# Fitting a nanobody to a polyketide cyclase

The surface this nanobody covers on its target, a polyketide cyclase, consists mostly of β-strands with adjoining loops. Leucines and alanines lie there among charged side chains, many of them acidic.

Target sequence: MTNDSAVALAVALRDAHFGLKALARDWAQSAPPGSVRSREALGPTWQYGDLPDRAAYLDGQALELAGGLTLTVRLAVDFAAGGTDLLAAVTVEDEEGNLAELLSTGPEEFPAGAAELADGIGRCLARLNELDLPAALR

Starting nanobody: QVQLVESGGGLVQAGGSLRLSCAASGSTSLIFYMGWYRQAPGKERELVAAISSTGRYTYYADSVKGRFTISRDNAKNTVYLQMNSLKPEDTAVYYCAATNVLLNKHYWGQGTQVTVSS

Predicted structure:
């Protein structure tokens, strides 16, 4: 990986972080008064688990909604031997643990390209910004 | 909620073969990894093999490399463990596991017994 490619990836992750924060803020501001009870960041953080030769970068935002619903938007970059997987999703979970996907990009594989991965992260953010949340929740 | 159901365990002579299956159901679209752990009596549970949702990443414990093969059929949400050249030390309860990396959630099956007689 060249220095320019590493910087492009870092900038893409930074832009996604602030883009997720802005998205969550905009969703909360557009919601009826009292319908969003809280917001919190779900990252950035690393997840390692039991599997060797991989680590995931996770970022996201959670909105606690009235009625016991939790809305989350998440981005995951799973760096692994043989390639990197990228996924973004918006989910809603009720207090009983039932979960619905409002949007999922599906995993996208990047065999070795940091610049391609940076572009992929940008596409995930763009797609997340296209979600009409009020319509998806009705 | 994700449910995992293992099958294919049993009794087999040393040198023989078995194929384990793990069918996943429920909210499976965000599962990043599926795989197999095993636990023999008095021992800690150990990771045996794992496969990513795309199949690009696979892992095998050193003790099973060359003898076991993990594969998946995404249309059926099913993961297979082909176990060849079985040894008595492979005797254990084998547990299917699935990991949703994005939600940091882990799911376990109830296990299937594999017994290898000498």

The structures and every shift in binding come from computation, not experiment. Numbering is sequential along each chain rather than by an antibody scheme. Each round makes substitutions in the baseline, the best nanobody so far.

## F32Y + Y57E + L102V

Binder Phe32 (CDR1) and Leu102 (CDR3) share target Ala76 and Leu87, while binder Tyr57 (CDR2) lies against target Leu51, Arg54 and Ala80. What comes of tyrosine at 32, glutamate at 57 and valine at 102?

Predicted binding is about the same, and the baseline stays. Tyr32 hydrogen-bonds to target Asp85 and Glu57 to the target's Gly82 backbone, while Val102 keeps leucine's patch. The new bonds may offset lost packing.

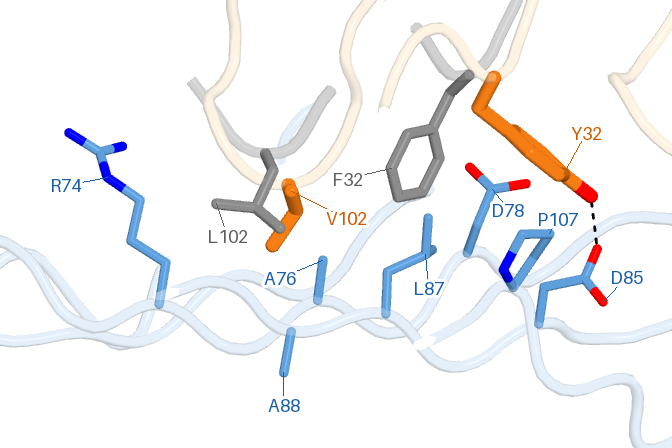
L102V and F32Y near target Arg74, Asp85 and Leu87, with old side chains gray, new ones orange and target residues blue. In every panel, a dashed line is a polar contact in that particular model; the text follows the consensus of the predictions, so the two can differ.

## F32V + Y33V

Binder Phe32 and Tyr33 both touch target Asp78, and the tyrosine hydrogen-bonds to it and to target Arg54. How do two valines compare?

The variant is predicted to bind worse. Both valines keep some packing, but those hydrogen bonds vanish, as does position 32's contact with target Ala76. Short nonpolar side chains probably cannot serve this charged spot.

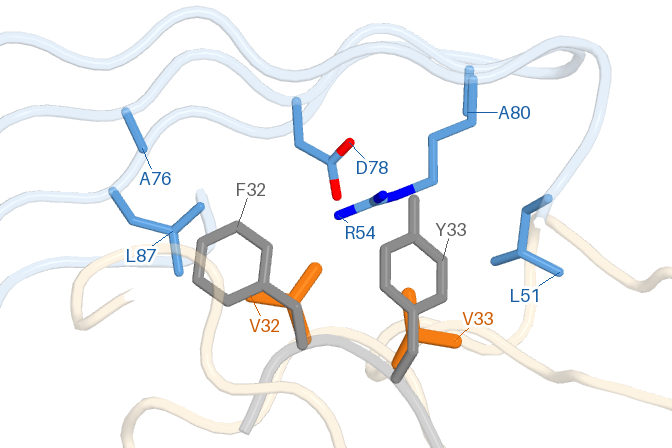
Y33V and F32V beside target Arg54, Ala76 and Asp78.

## N100M + L102M + K105F

In CDR3, Asn100 has no steady partner, Leu102 meets target Arg74, Ala76 and Leu87, and Lys105 forms a salt bridge with target Glu93. What does a more hydrophobic loop do?

Worse binding is predicted. Met100 stays unengaged, Met102 moves to target Arg54 and Asp78, and Phe105 only grazes target Asp50. The vacated patch and the broken bridge are both plausible causes.

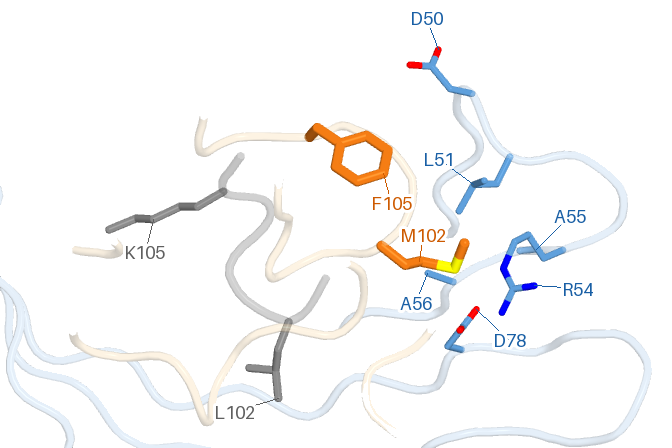
L102M and K105F near target Asp50, Arg54 and Asp78, with the old binder laid onto the new pose.

## S29R + Y33H + N104Y

Binder Ser29 hydrogen-bonds to target Glu101, Tyr33 bonds to target Arg54 and Asp78, and Asn104 brushes target Gln47. What if they become arginine, histidine and tyrosine?

This design is predicted to bind far worse. In a different pose, Arg29 pairs with Glu101 and Tyr104 bonds to the Gln47 backbone, but His33 makes neither of tyrosine's hydrogen bonds. The gains apparently cannot replace the original fit.

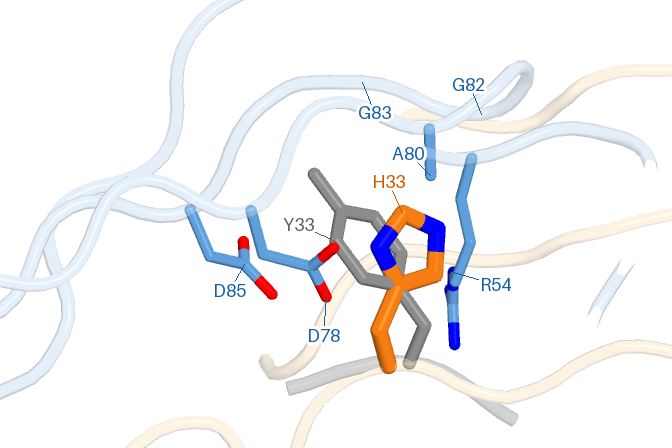
Y33H near target Arg54, Asp78 and Ala80, with the old binder laid onto the new pose.

## S53Y + L102R

Binder Ser53 scarcely reaches target Pro107, and Leu102 rests against target Arg74, Ala76 and Leu87. How do a larger tyrosine and arginine fare?

Predicted binding is far worse. The nanobody cannot be placed reliably, so contacts offer no explanation. One possibility is that arginine fits poorly on a nonpolar patch beside another positive charge.

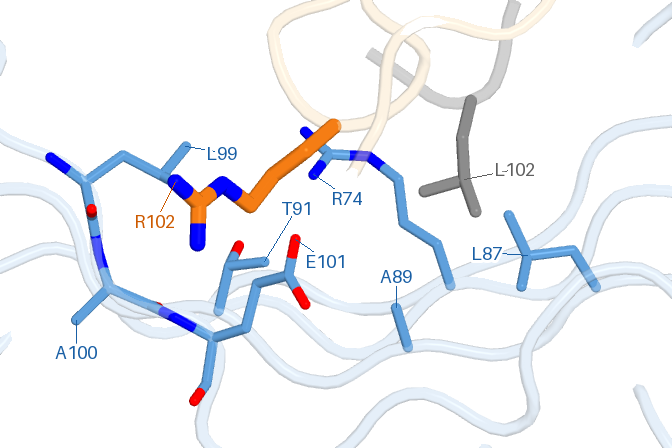
L102R near target Arg74, Leu87 and Ala89, with the variant laid onto the earlier pose.

## L102F + K105F

Binder Leu102 covers that same patch, and Lys105 pairs with target Glu93. What happens with phenylalanine at both?

The pair is predicted to bind worse. Phe102 relocates to target Gln47 and Leu58, while Phe105 skims target Asp50 and Leu51. Both variants carrying K105F lose the bridge and displace residue 102, suggesting that the lysine helps position CDR3.

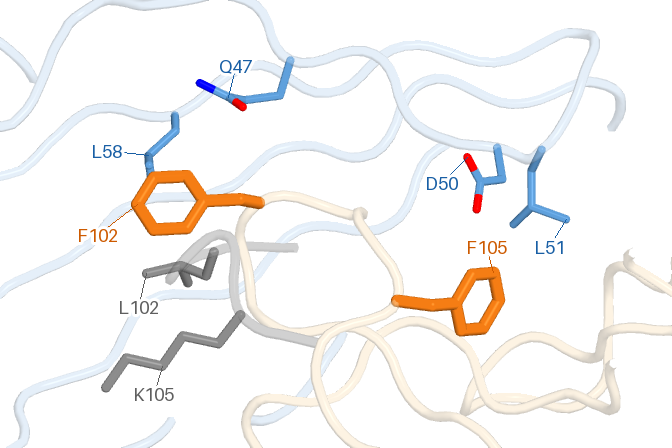
L102F and K105F near target Gln47, Asp50 and Leu58, with the old binder laid onto the new pose.

## S29I + Y33R + H106I

Binder Ser29 bonds to target Glu101, Tyr33 bonds to target Arg54 and Asp78, and His106 makes no lasting contact. What follows from isoleucine at 29 and 106, with arginine at 33?

Far worse binding is predicted, and no dependable pose emerges. Repulsion between the new arginine and target Arg54 is conceivable, but there are no contacts to confirm it.

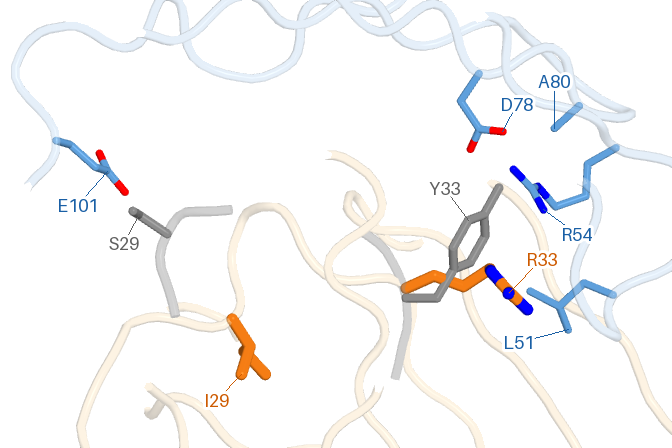
Y33R and S29I near target Arg54, Asp78 and Glu101, with the variant laid onto the earlier pose.

## T54N + Y57M

In CDR2, Thr54 hydrogen-bonds to target Glu109, and Tyr57 to the backbone of target Pro52. What do asparagine and methionine bring?

They leave the nanobody predicted to bind worse. Asn54 keeps the Glu109 bond and adds one to target Asp85, but Met57 makes only glancing contact. Losing tyrosine's packing and hydrogen bond probably outweighs the addition.

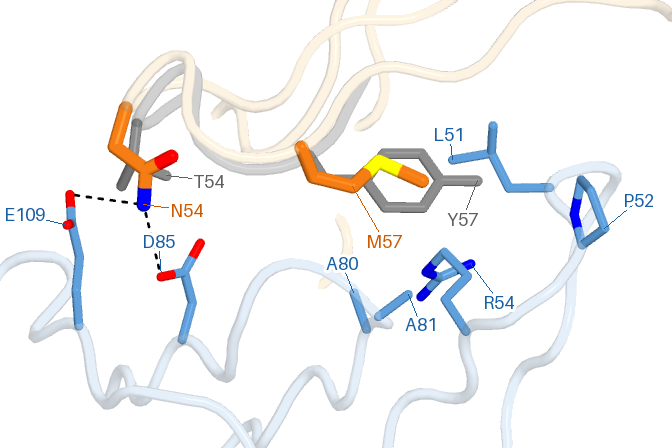
Y57M and T54N beside target Pro52, Asp85 and Glu109.

## T54G + L102F + L103W

Binder Thr54 bonds to target Glu109, Leu102 covers target Ala76 and Leu87, and Leu103 touches target Arg74 and Leu99. What results from removing the first side chain and making the others aromatic?

This variant is predicted to bind better, and all three substitutions enter the baseline. Gly54 gives up the hydrogen bond, Phe102 holds the patch and extends to target Ala89, and Trp103 reaches across to target Gln47, Gly49, Leu51 and Arg54. Broader aromatic packing is a likely reason, though no substitution is tested alone.

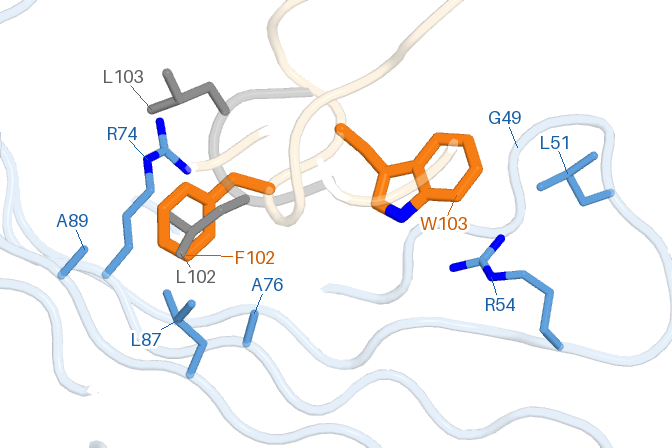
L102F and L103W against target Leu51, Arg54, Ala76, Leu87 and Ala89.

## Y59F + N104D

Binder Tyr59 leans on target Pro52, and Asn104 now lightly touches target Arg74. What is the effect of dropping a hydroxyl and adding a negative charge?

Better binding is predicted, so both are carried forward. Phe59 keeps the proline contact, and Asp104 forms a salt bridge with Arg74. The charge pair is the more visible explanation, although Phe59 may contribute.

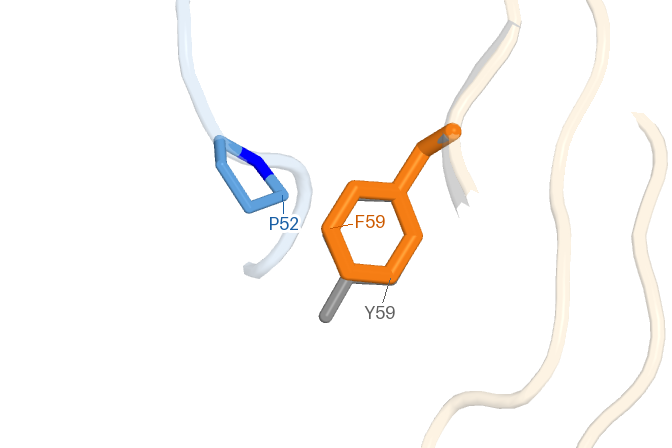
Y59F beside target Pro52.

## F32Y + Y33P + G54S

Binder Phe32 now touches target Asp78 and Asp85, Tyr33 retains its bonds to target Arg54 and Asp78, and Gly54 has no steady partner. How do tyrosine, proline and serine behave here?

The design is predicted to bind far worse. The pose shifts, Tyr32 disengages and Pro33 hardly meets the target, even as Ser54 bonds to target Asp85 and Glu109. Proline cannot make tyrosine's hydrogen bonds and may also distort CDR1.

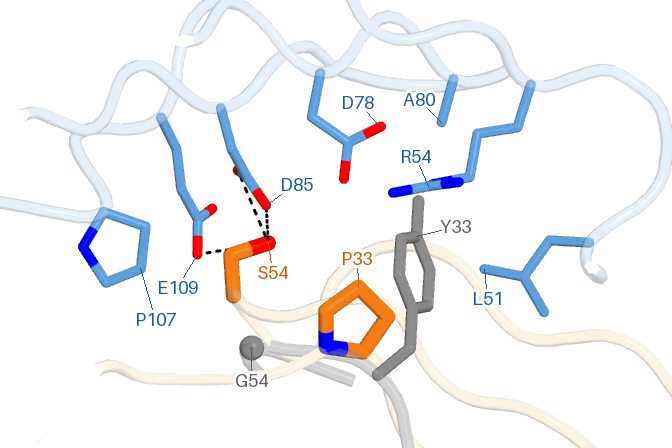
Y33P and G54S near target Arg54, Asp78, Asp85 and Glu109.

## G55R + H106R

Neither Gly55 in CDR2 nor His106 in CDR3 contacts the target consistently. What do two arginines change?

The nanobody is predicted to bind better, and both join the baseline. Arg106 forms a salt bridge with target Asp50, while Arg55 finds no regular partner. The bridge probably helps, and extra positive charge may also suit this acidic surface.

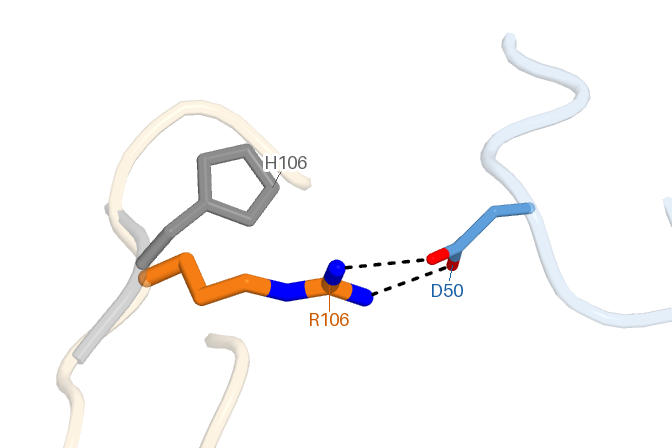
H106R beside target Asp50.

## S27V + R56S

Binder Ser27 in CDR1 grazes target Leu99, and Arg56 in CDR2 hydrogen-bonds to the backbone of target Gly82. Where do valine and serine lead?

They lead to far worse predicted binding. Val27 remains peripheral, Ser56 touches target Gly83 without the old bond, and binder Lys105 loses its bridge to target Glu93. Arginine's reach and charge may be what is missed.

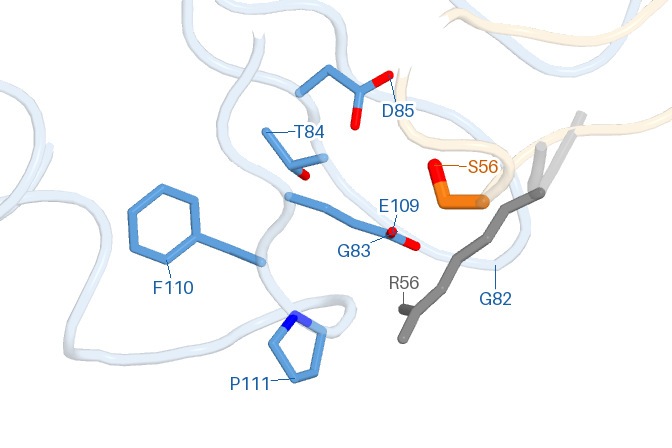
R56S near target Gly82, Gly83 and Glu109.

## L30I + F32Y + W103S

Binder Leu30 skims the strands, Phe32 meets target Asp78 and Asp85, and Trp103 spans target Gln47, Gly49, Leu51 and Arg54. What if isoleucine, tyrosine and serine take their places?

Binding is predicted to be far worse. Ile30 settles on target Leu99 and Tyr32 bonds to Asp85, but Ser103 offers only a backbone hydrogen bond to Gln47. The salt bridges of binder Asp104 and Lys105 disappear, so the tryptophan may help seat the loop.

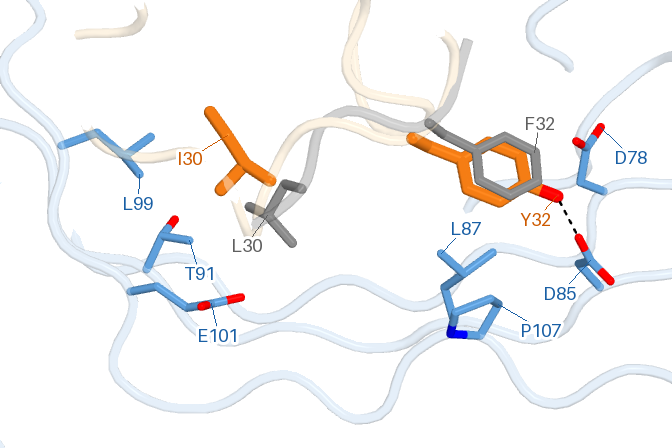
F32Y and L30I near target Asp85, Leu87 and Leu99.

## S29K + W103A

Binder Ser29 bonds to target Glu101, while Trp103 lies across the region around target Leu51. How do lysine and alanine compare?

This variant is predicted to bind far worse. Lys29 touches Glu101 without the hydrogen bond, and Ala103 reaches only target Gln47. Two rounds now suggest that position 103 needs bulk, though neither isolates it.

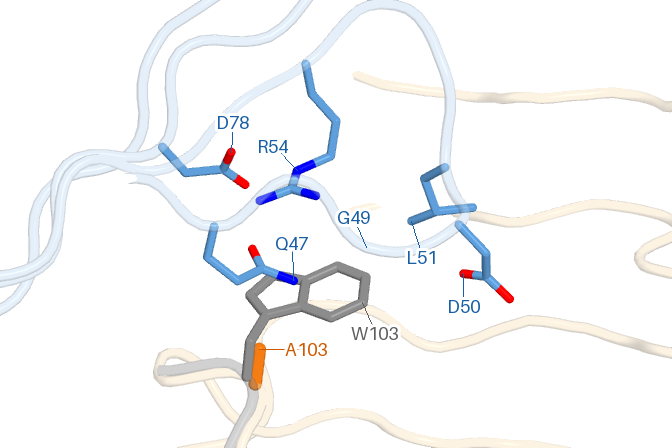
W103A near target Gln47, Gly49, Leu51 and Arg54.

## Y57F + F102D

Binder Tyr57 bonds to the target's Pro52 backbone, and Phe102 covers target Arg74, Leu75, Ala76, Leu87 and Ala89. What happens when the first loses its hydroxyl and the second becomes acidic?

Far worse binding is the prediction. Phe57 loses the bond. Asp102 pairs with Arg74 but leaves the nonpolar residues, and binder Asp104 loses its own bridge to that arginine. The design seems to surrender packing merely to swap salt bridges.

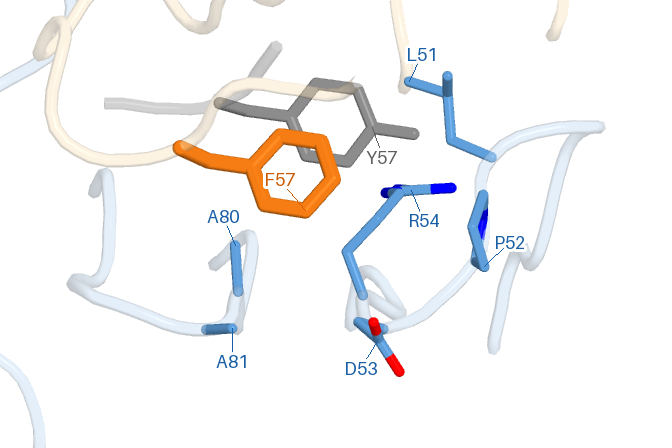
Y57F beside target Pro52, Asp53, Arg54 and Ala80.

## R55G + Y57V

Binder Arg55 has no steady partner, whereas Tyr57 nestles against target Leu51, Pro52, Arg54 and Ala80. What about restoring glycine at 55 and putting valine at 57?

The result is predicted to bind far worse. Neither new residue holds a contact, and binder Arg56 loses its bond to target Gly82. The missing ring is a likely cause, though the lost charge may matter too.

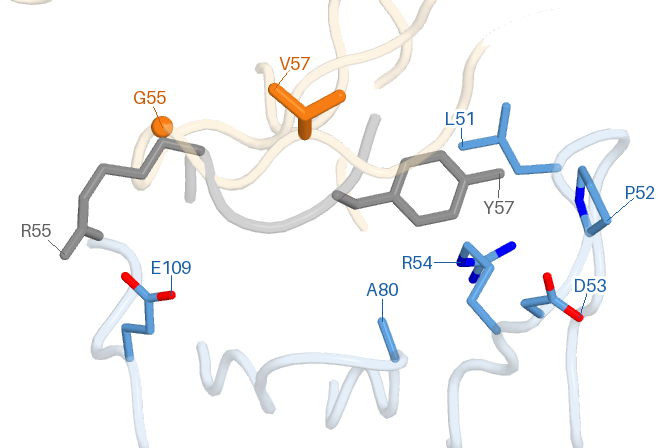
Y57V and R55G near target Leu51, Pro52, Arg54 and Ala80.

## What this surface asks of a binder

The best design combines T54G + G55R + Y59F + L102F + L103W + N104D + H106R and is predicted to bind far better than the start, with a confidently modelled interface.

Final nanobody: QVQLVESGGGLVQAGGSLRLSCAASGSTSLIFYMGWYRQAPGKERELVAAISSGRRYTFYADSVKGRFTISRDNAKNTVYLQMNSLKPEDTAVYYCAATNVFWDKRYWGQGTQVTVSS

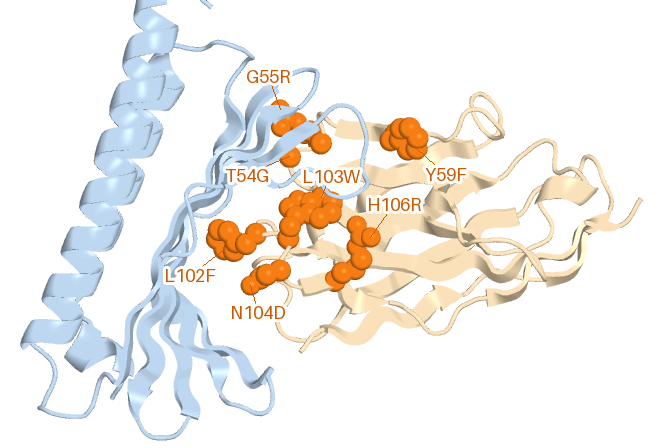
The whole final complex, with the target pale blue, the binder pale orange and side chains that differ from the start as orange spheres.

The predictions favor an aromatic core. Binder Phe102 covers the patch around target Ala76, Leu87 and Ala89, and Trp103 spreads over target Gln47, Gly49, Leu51 and Arg54. Tyrosine is favored at binder positions 33 and 57, where it both packs and hydrogen-bonds, the first to target Arg54 and Asp78 and the second to the target's Pro52 backbone. At binder position 59, a plain ring suffices.

Around that core, they favor complementary charges: binder Asp104, Lys105 and Arg106 facing target Arg74, Glu93 and Asp50, respectively. Binder Ser29 and Arg56 add hydrogen bonds to target Glu101 and Gly82.

They disfavor replacing binder Tyr33, shrinking residue 103, putting a charge at 102 or exchanging Lys105 for phenylalanine. Replacing Tyr57 breaks even at best. Because the substitutions come in groups, these preferences remain inferences, but a new polar contact repeatedly fails to make up for a disturbed core.